Our target is UPF0235 protein DGWBC_1229, from Dehalococcoidia.

Target sequence: MDRTIIAIRIQPGSAQTIVAGRYGDAIKIKVSAAPERGKANAALIAFLSQQLGVSKDAIDILRGHTSRNKTIAIEGVEEAEVIKRLLRED

Starting minibinder sequence: SNLEREIRRLRRRIRFLRRELGRASFIIDRLERREDDGRARRLLRRVDAIYDRLYDAYERAAARLEAVEAEAAQ

A model of the two together, with the target as the first chain:
């Protein structure tokens, strides 16, 4: 089973949840949820599910549950499609 | 009790850190709109580093609170 692995850097407490572009090798995502334990991670998973058209169950935080820097596994989409949809690069 | 006082102290600290994270986030957002300005980019790196320290402190306080609350419930 192939999973796409991506690096995400979050900024909780933002006005809206949106991809903010690249941050080194990671994709930076601003999250509107407060930084409260669990809420930012849940908001991130919900956002990714919506943007990529996959179930929340297909998204797993492999590393960085309590860090701004996270390693995310996603089933059901290829890396190229993830980058295209999140970074809106045609 | 000592546990109750610790819980109140941690909740106050968490509220403080949450406010500071919000303020830093606002500053970061403003500085990012000025990304063509070298001074703004340098300040952005500094504020982002401050955000990192605040975020780590928030997570430590939240973990501590969870542990103390679990102890108090025994």
């Amino acid at each position: 089973m192939d999973r796409t692995i991506i690096a995400i850097r979050i900024q909780p407490g933002s006005a809206q949840t949106i991809v903010a572009g690249r941050y080194g090798d990671a994709i930076k995502i601003k999250v509107s949820a407060a930084p409260e334990r669990g809420k930012a991670n849940a908001a991130l998973i919900a956002f990714l599910s919506q943007q990529l058209g996959v179930s929340k169950d297909a998204i797993d935080i492999l590393r960085g549950h309590t860090s701004r820097n996270k390693t995310i596994a996603i089933e059901g989409v290829e890396e190229a499609e993830v980058i295209k949809r999140l970074l809106r690069e045609d | 009790s000592n546990l109750e006082r610790e819980i109140r102290r941690l909740r106050r600290r968490i509220r403080f850190l949450r406010r500071e994270l919000g303020r830093a986030s606002f500053i970061i957002d403003r500085l990012e709109r000025r990304e063509d300005d070298g001074r703004a980019r340098r300040l952005l790196r500094r504020v982002d580093a401050i955000y990192d320290r605040l975020y780590d402190a928030y997570e430590r306080a939240a973990a501590r609170l969870e542990a103390v609350e679990a102890e108090a419930a025994q």

Every structure and outcome here came from computational prediction, and no affinity was measured.

## Design 1

Let's begin with D29->F and E66->D. On the binder's first helix, D29 had hydrogen-bonded to target Q11 and formed a salt bridge with K30; on its second, E66 had paired with target R37. With these substitutions, predicted affinity fell sharply. No reliable complex emerged, so lost charge pairing was only a possible explanation.

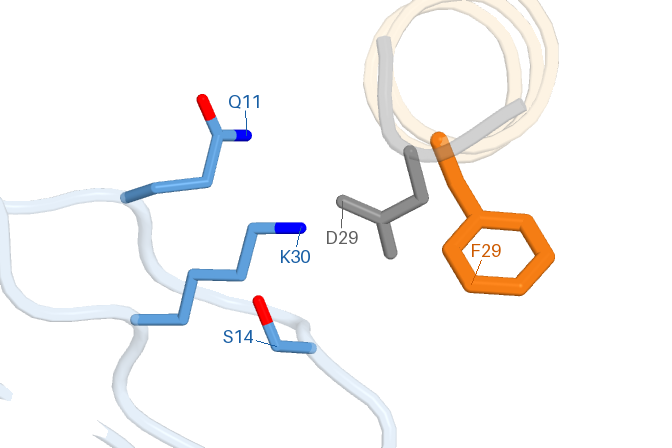
D29->F, with the old side chain in gray, the new one in orange, and target Q11, S14 and K30 in blue. Throughout, dashed lines are the polar contacts of just the one model drawn; the text goes by what most predictions agree on, which may be fewer bonds.

## Design 2

Next, D29->W replaced that same partner of target Q11 and K30, while A62->Q changed a second-helix residue with no lasting contact. The binder was predicted to hold on far more loosely than the parent sequence. Its placement was uncertain, but a bulky ring could not have reproduced the aspartate's salt bridge.

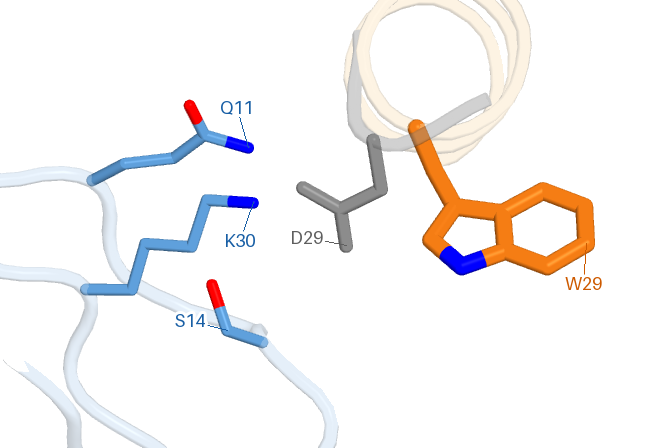
D29->W beside target Q11, S14 and K30.

## Design 3

Here we had L21->Y and Y55->Q, one on each helix. The leucine had rested against target P35, and the tyrosine against P12, S67 and R68. The prediction was that affinity would decrease greatly. There was no dependable structure to inspect; crowding at position 21 or the missing ring at 55 could have contributed.

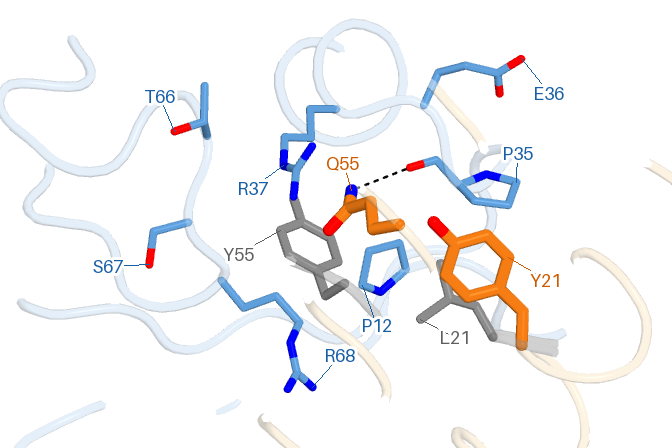
L21->Y and Y55->Q, with target residues including P12, P35, S67 and R68.

## Design 4

I28->V shortened a first-helix side chain that touched target Q11, and Y55->L removed the ring lying against target P12, S67 and R68. Computed scoring placed the pair below the parent sequence. The binding geometry was unresolved, though both smaller residues plausibly offered less packing surface.

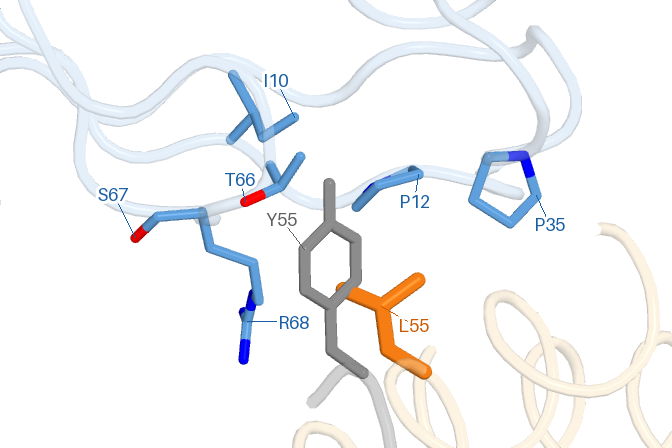
Y55->L, with target residues including P12, S67 and R68.

## Design 5

Now consider E32->I and D52->E. On the first helix, E32 had formed salt bridges with target K28 and K30; on the second, D52 had done so with R9 and R68. Once both substitutions were introduced, the design became a much weaker predicted binder, with no clear docking position. Removing one charge or extending the other's reach may have disrupted those pairings.

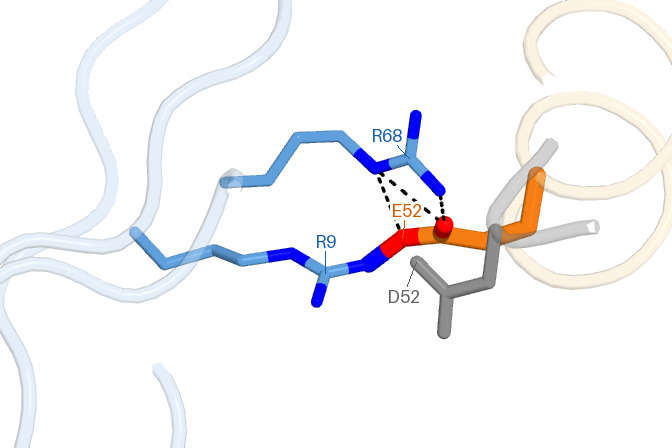
D52->E beside target R9 and R68.

## Design 6

R18->H and Y58->L altered residues on opposite helices that both lay against target P35 and E36. The arginine had also paired with E36's charge, and the tyrosine had hydrogen-bonded to its backbone. With both substitutions, affinity was expected to hold about steady, and the parent sequence stayed. H18 and L58 still touched target P35, and H18 hydrogen-bonded to E36, which apparently sufficed.

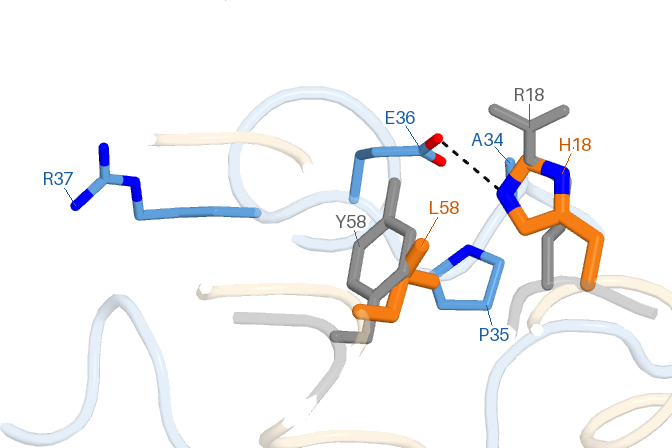
R18->H and Y58->L around target A34, P35, E36 and R37.

## Design 7

D29->S shortened the partner of target Q11 and K30. Alongside it, E59->A trimmed a second-helix glutamate that had paired with target R37 and touched T66. Through these changes, modelled affinity fell. No trustworthy arrangement was found, but giving up acidic groups beside basic target residues was a plausible cost.

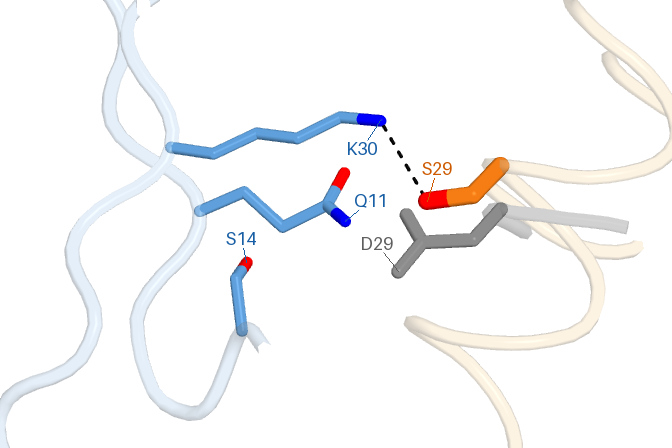
D29->S near target Q11, S14 and K30.

## Design 8

Then came S25->M and A62->N. The first-helix serine had hydrogen-bonded to target Q11 and S14, whereas the alanine had no regular partner. Afterward, the binder's predicted grip was much looser than the parent sequence's. Methionine may have crowded a small polar site, although the complex was too uncertain to show this.

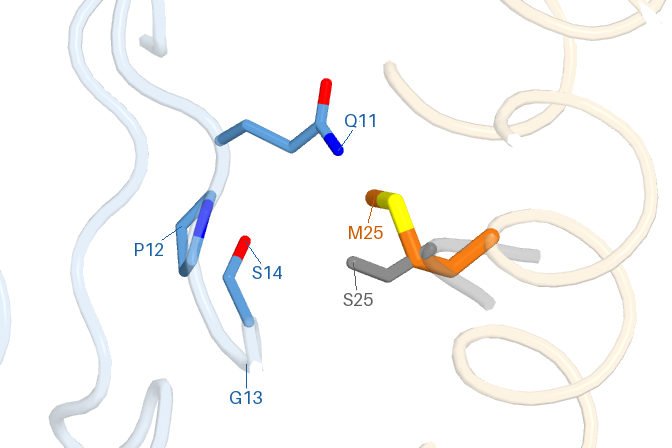
S25->M beside target Q11, P12, G13 and S14.

## Design 9

S25->D put a charge on the partner of target Q11 and S14. Y51->F removed the hydroxyl from a second-helix tyrosine that had contacted target Q11, P12 and R68 and hydrogen-bonded to P12's backbone. Affinity was forecast to decrease steeply. Without a credible structure, we could suspect either a poorly accommodated charge or the lost hydrogen bond.

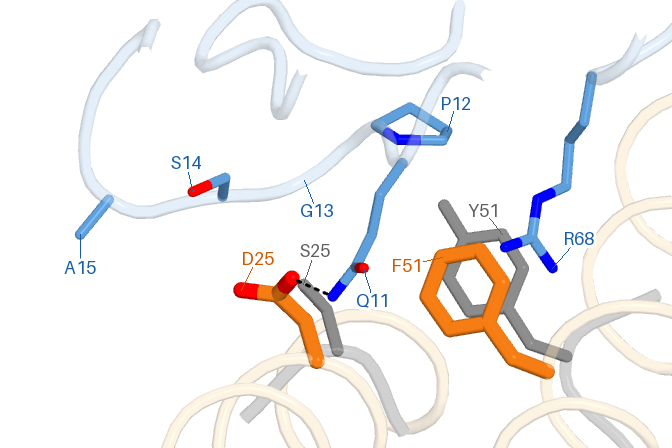
S25->D and Y51->F, with target residues including Q11, P12, S14 and R68.

## Design 10

E59->M replaced the glutamate contacting target R37 and T66, and A62->Y enlarged the unengaged alanine. The calculation placed this design above the parent sequence, so both substitutions were carried forward. M59 kept the T66 contact without the salt bridge, while Y62 lay against target E36 and R37 and hydrogen-bonded to R37. Target P35 also traded binder L21 for Y55. Broader coverage of this loop probably helped, though neither substitution was tested alone.

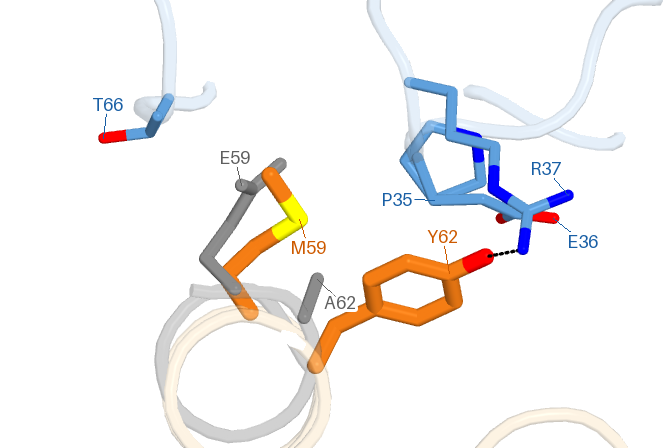
E59->M and A62->Y against target P35, E36, R37 and T66.

## Design 11

I28->T changed a residue that now only grazed target Q11 and K28, while Y55->L changed one spanning P12, P35, S67 and R68. With these in place, the design became a far weaker binder in the prediction. T28 hydrogen-bonded to target Q11, but L55 retained only P35 and R68, and binder M59 lost target T66. The lost packing seemingly outweighed the new bond.

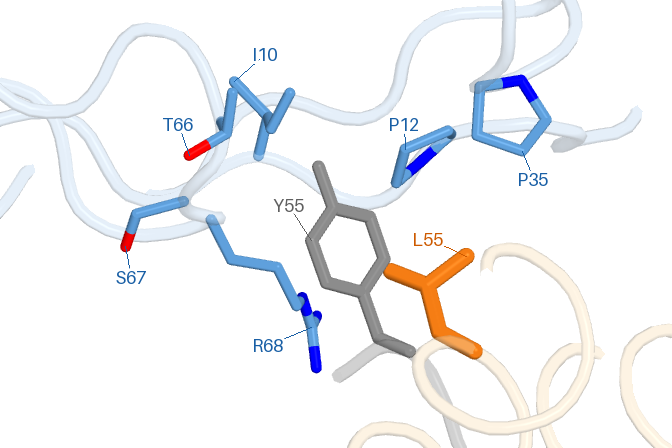
Y55->L, with target residues including P12, P35, T66, S67 and R68.

## Design 12

Y51->Q came alone, replacing the ring against target Q11, P12 and R68. For a binder carrying it, affinity was expected to rise, and it joined the parent sequence. Q51 preserved the hydrogen bond to target P12's backbone, still touched P12 and R68, and added a hydrogen bond to R68. Elsewhere, binder R18 and S25 gained contacts, while Y55 and Y58 let go of target P35. An amide can both donate and accept hydrogen bonds, which likely suited this spot.

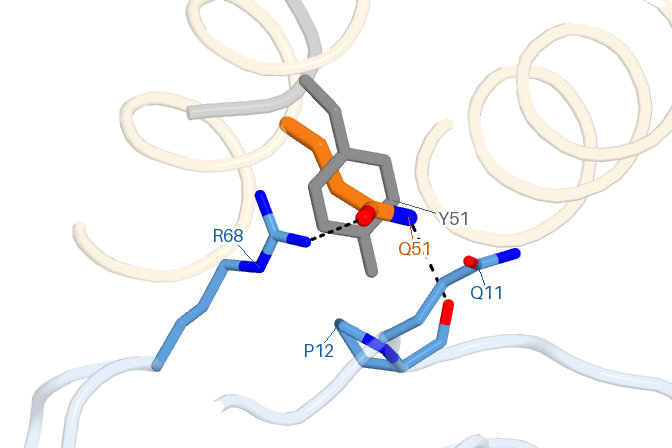
Y51->Q among target Q11, P12 and R68.

## Design 13

Y55->M exchanged the ring now contacting target I10, P12, S67 and R68 for a flexible chain. With that modification, computed affinity fell. M55 reached only target P35 and R68, and neighboring contacts shifted. Because this substitution stood alone, it gave our clearest suggestion that the site preferred tyrosine's broad surface.

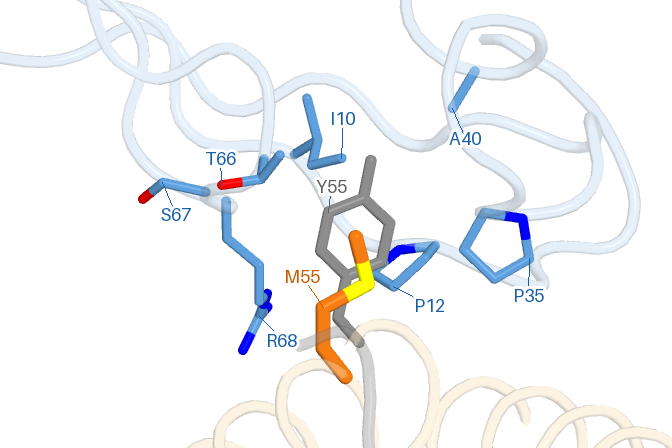
Y55->M, with target residues including I10, P12, P35, S67 and R68.

## Design 14

Take S25->W with Y58->T. The serine had hydrogen-bonded to target Q11 and touched G13; the tyrosine had lain against target A34 and bonded to its backbone. After both changes, the modelled binder held on far more loosely than the parent sequence. W25 covered target Q11, G13 and S14, while T58 merely brushed P35. Despite added packing elsewhere, binder D29 and Q51 lost their hydrogen bonds to target Q11 and P12, perhaps displaced by tryptophan's bulk.

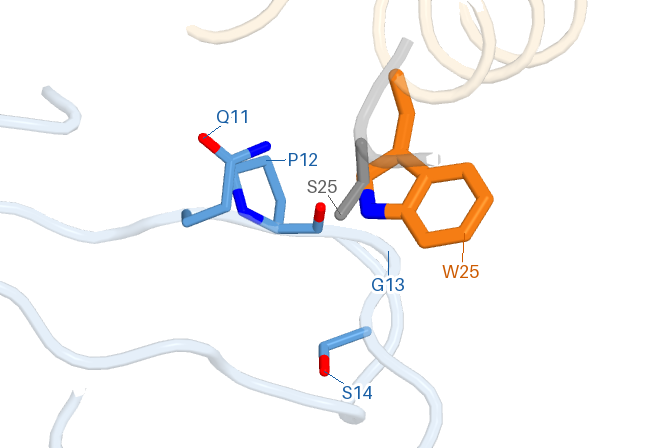
S25->W beside target Q11, P12, G13 and S14.

## Design 15

D48->F replaced a second-helix aspartate that had formed salt bridges with target R9 and R68 and a hydrogen bond with Y23. Affinity was predicted to decrease dramatically. The binder could not be placed reliably, probably because phenylalanine's side chain could supply none of those polar interactions.

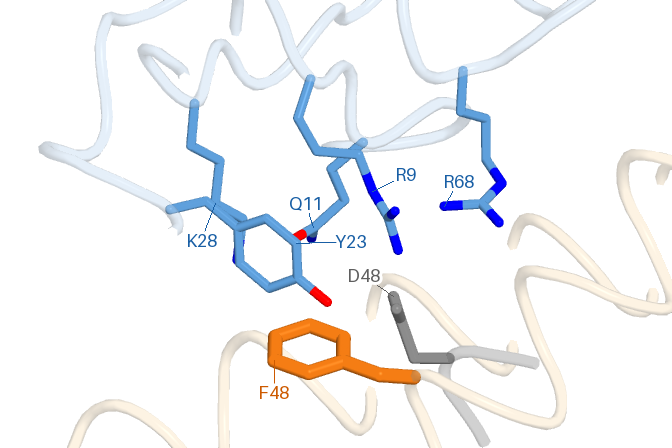
D48->F, with target residues including R9, Y23 and R68.

## Design 16

L21->I and G22->R changed neighbors on the first helix. The leucine had been resting on target P12, and the glycine had scarcely reached G13. Scoring put predicted binding above that of the parent sequence, and both were kept. I21 stayed on target P12, and R22 settled against G13 without a salt bridge. Binder S25 gained a hydrogen bond to target P12's backbone, and binder Y58 and M59 met P35, although some other contacts disappeared. Together, the substitutions may have improved the fit against these loops.

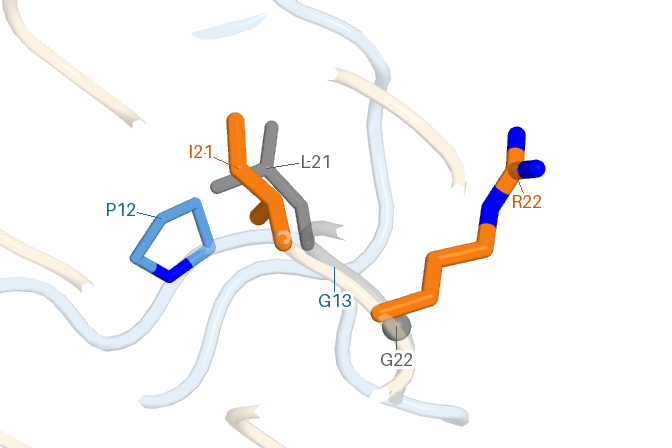
L21->I and G22->R beside target P12 and G13.

## Design 17

D29->L and Q51->L put leucines at two polar positions. D29 had engaged target Q11 and K30, and Q51 had hydrogen-bonded to target R68 and P12's backbone. Once they were introduced, the design became a much weaker predicted binder. L29 only skimmed target K30, L51 kept its packing without the hydrogen bonds, and binder R18 lost its salt bridge to target E36. Nonpolar contact apparently could not replace the polar network.

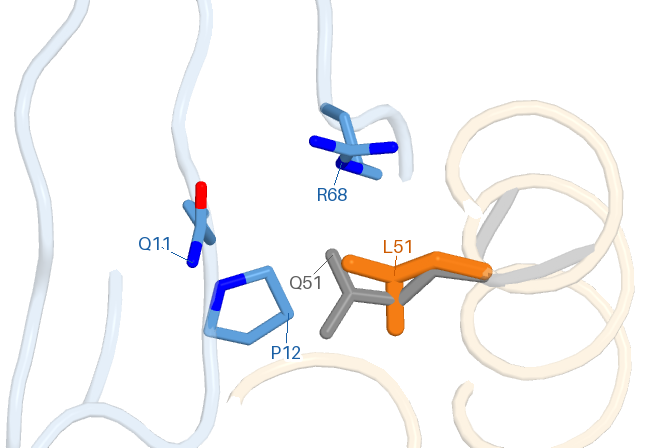
Q51->L among target Q11, P12 and R68.

## What the target wanted

The best overall was design 16, carrying L21->I, G22->R, Y51->Q, E59->M and A62->Y. It ranked far above the start, with a confidently predicted interface.

Final sequence: SNLEREIRRLRRRIRFLRREIRRASFIIDRLERREDDGRARRLLRRVDAIQDRLYDAYMRAYARLEAVEAEAAQ

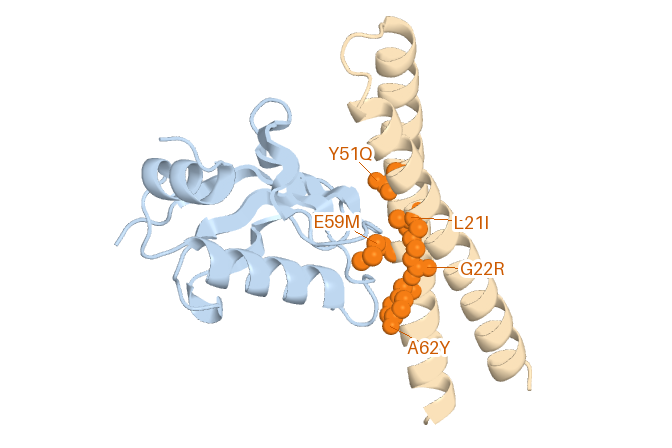
The final complex, with the target in pale blue, the binder in pale orange, and side chains that differ from the start as orange spheres.

So what should you take home? The predictions favored acidic binder residues facing the target's basic ones: D29 and E32 at its lysines, and D48 and D52 at R9 and R68. Of these, only D48 was changed alone. Around target Q11 and P12, they favored a small serine at binder position 25, a hydrogen-bonding glutamine at 51 and a broad tyrosine at 55.

Along the target's loops, binder I21 with R22, and M59 with Y62, were favored as pairs, while positions 18 and 58 tolerated some change. The things to avoid, by these predictions, were stripping away the central acidic groups, putting bulk at 25, and giving up the hydrogen bonds at 51 or the ring at 55.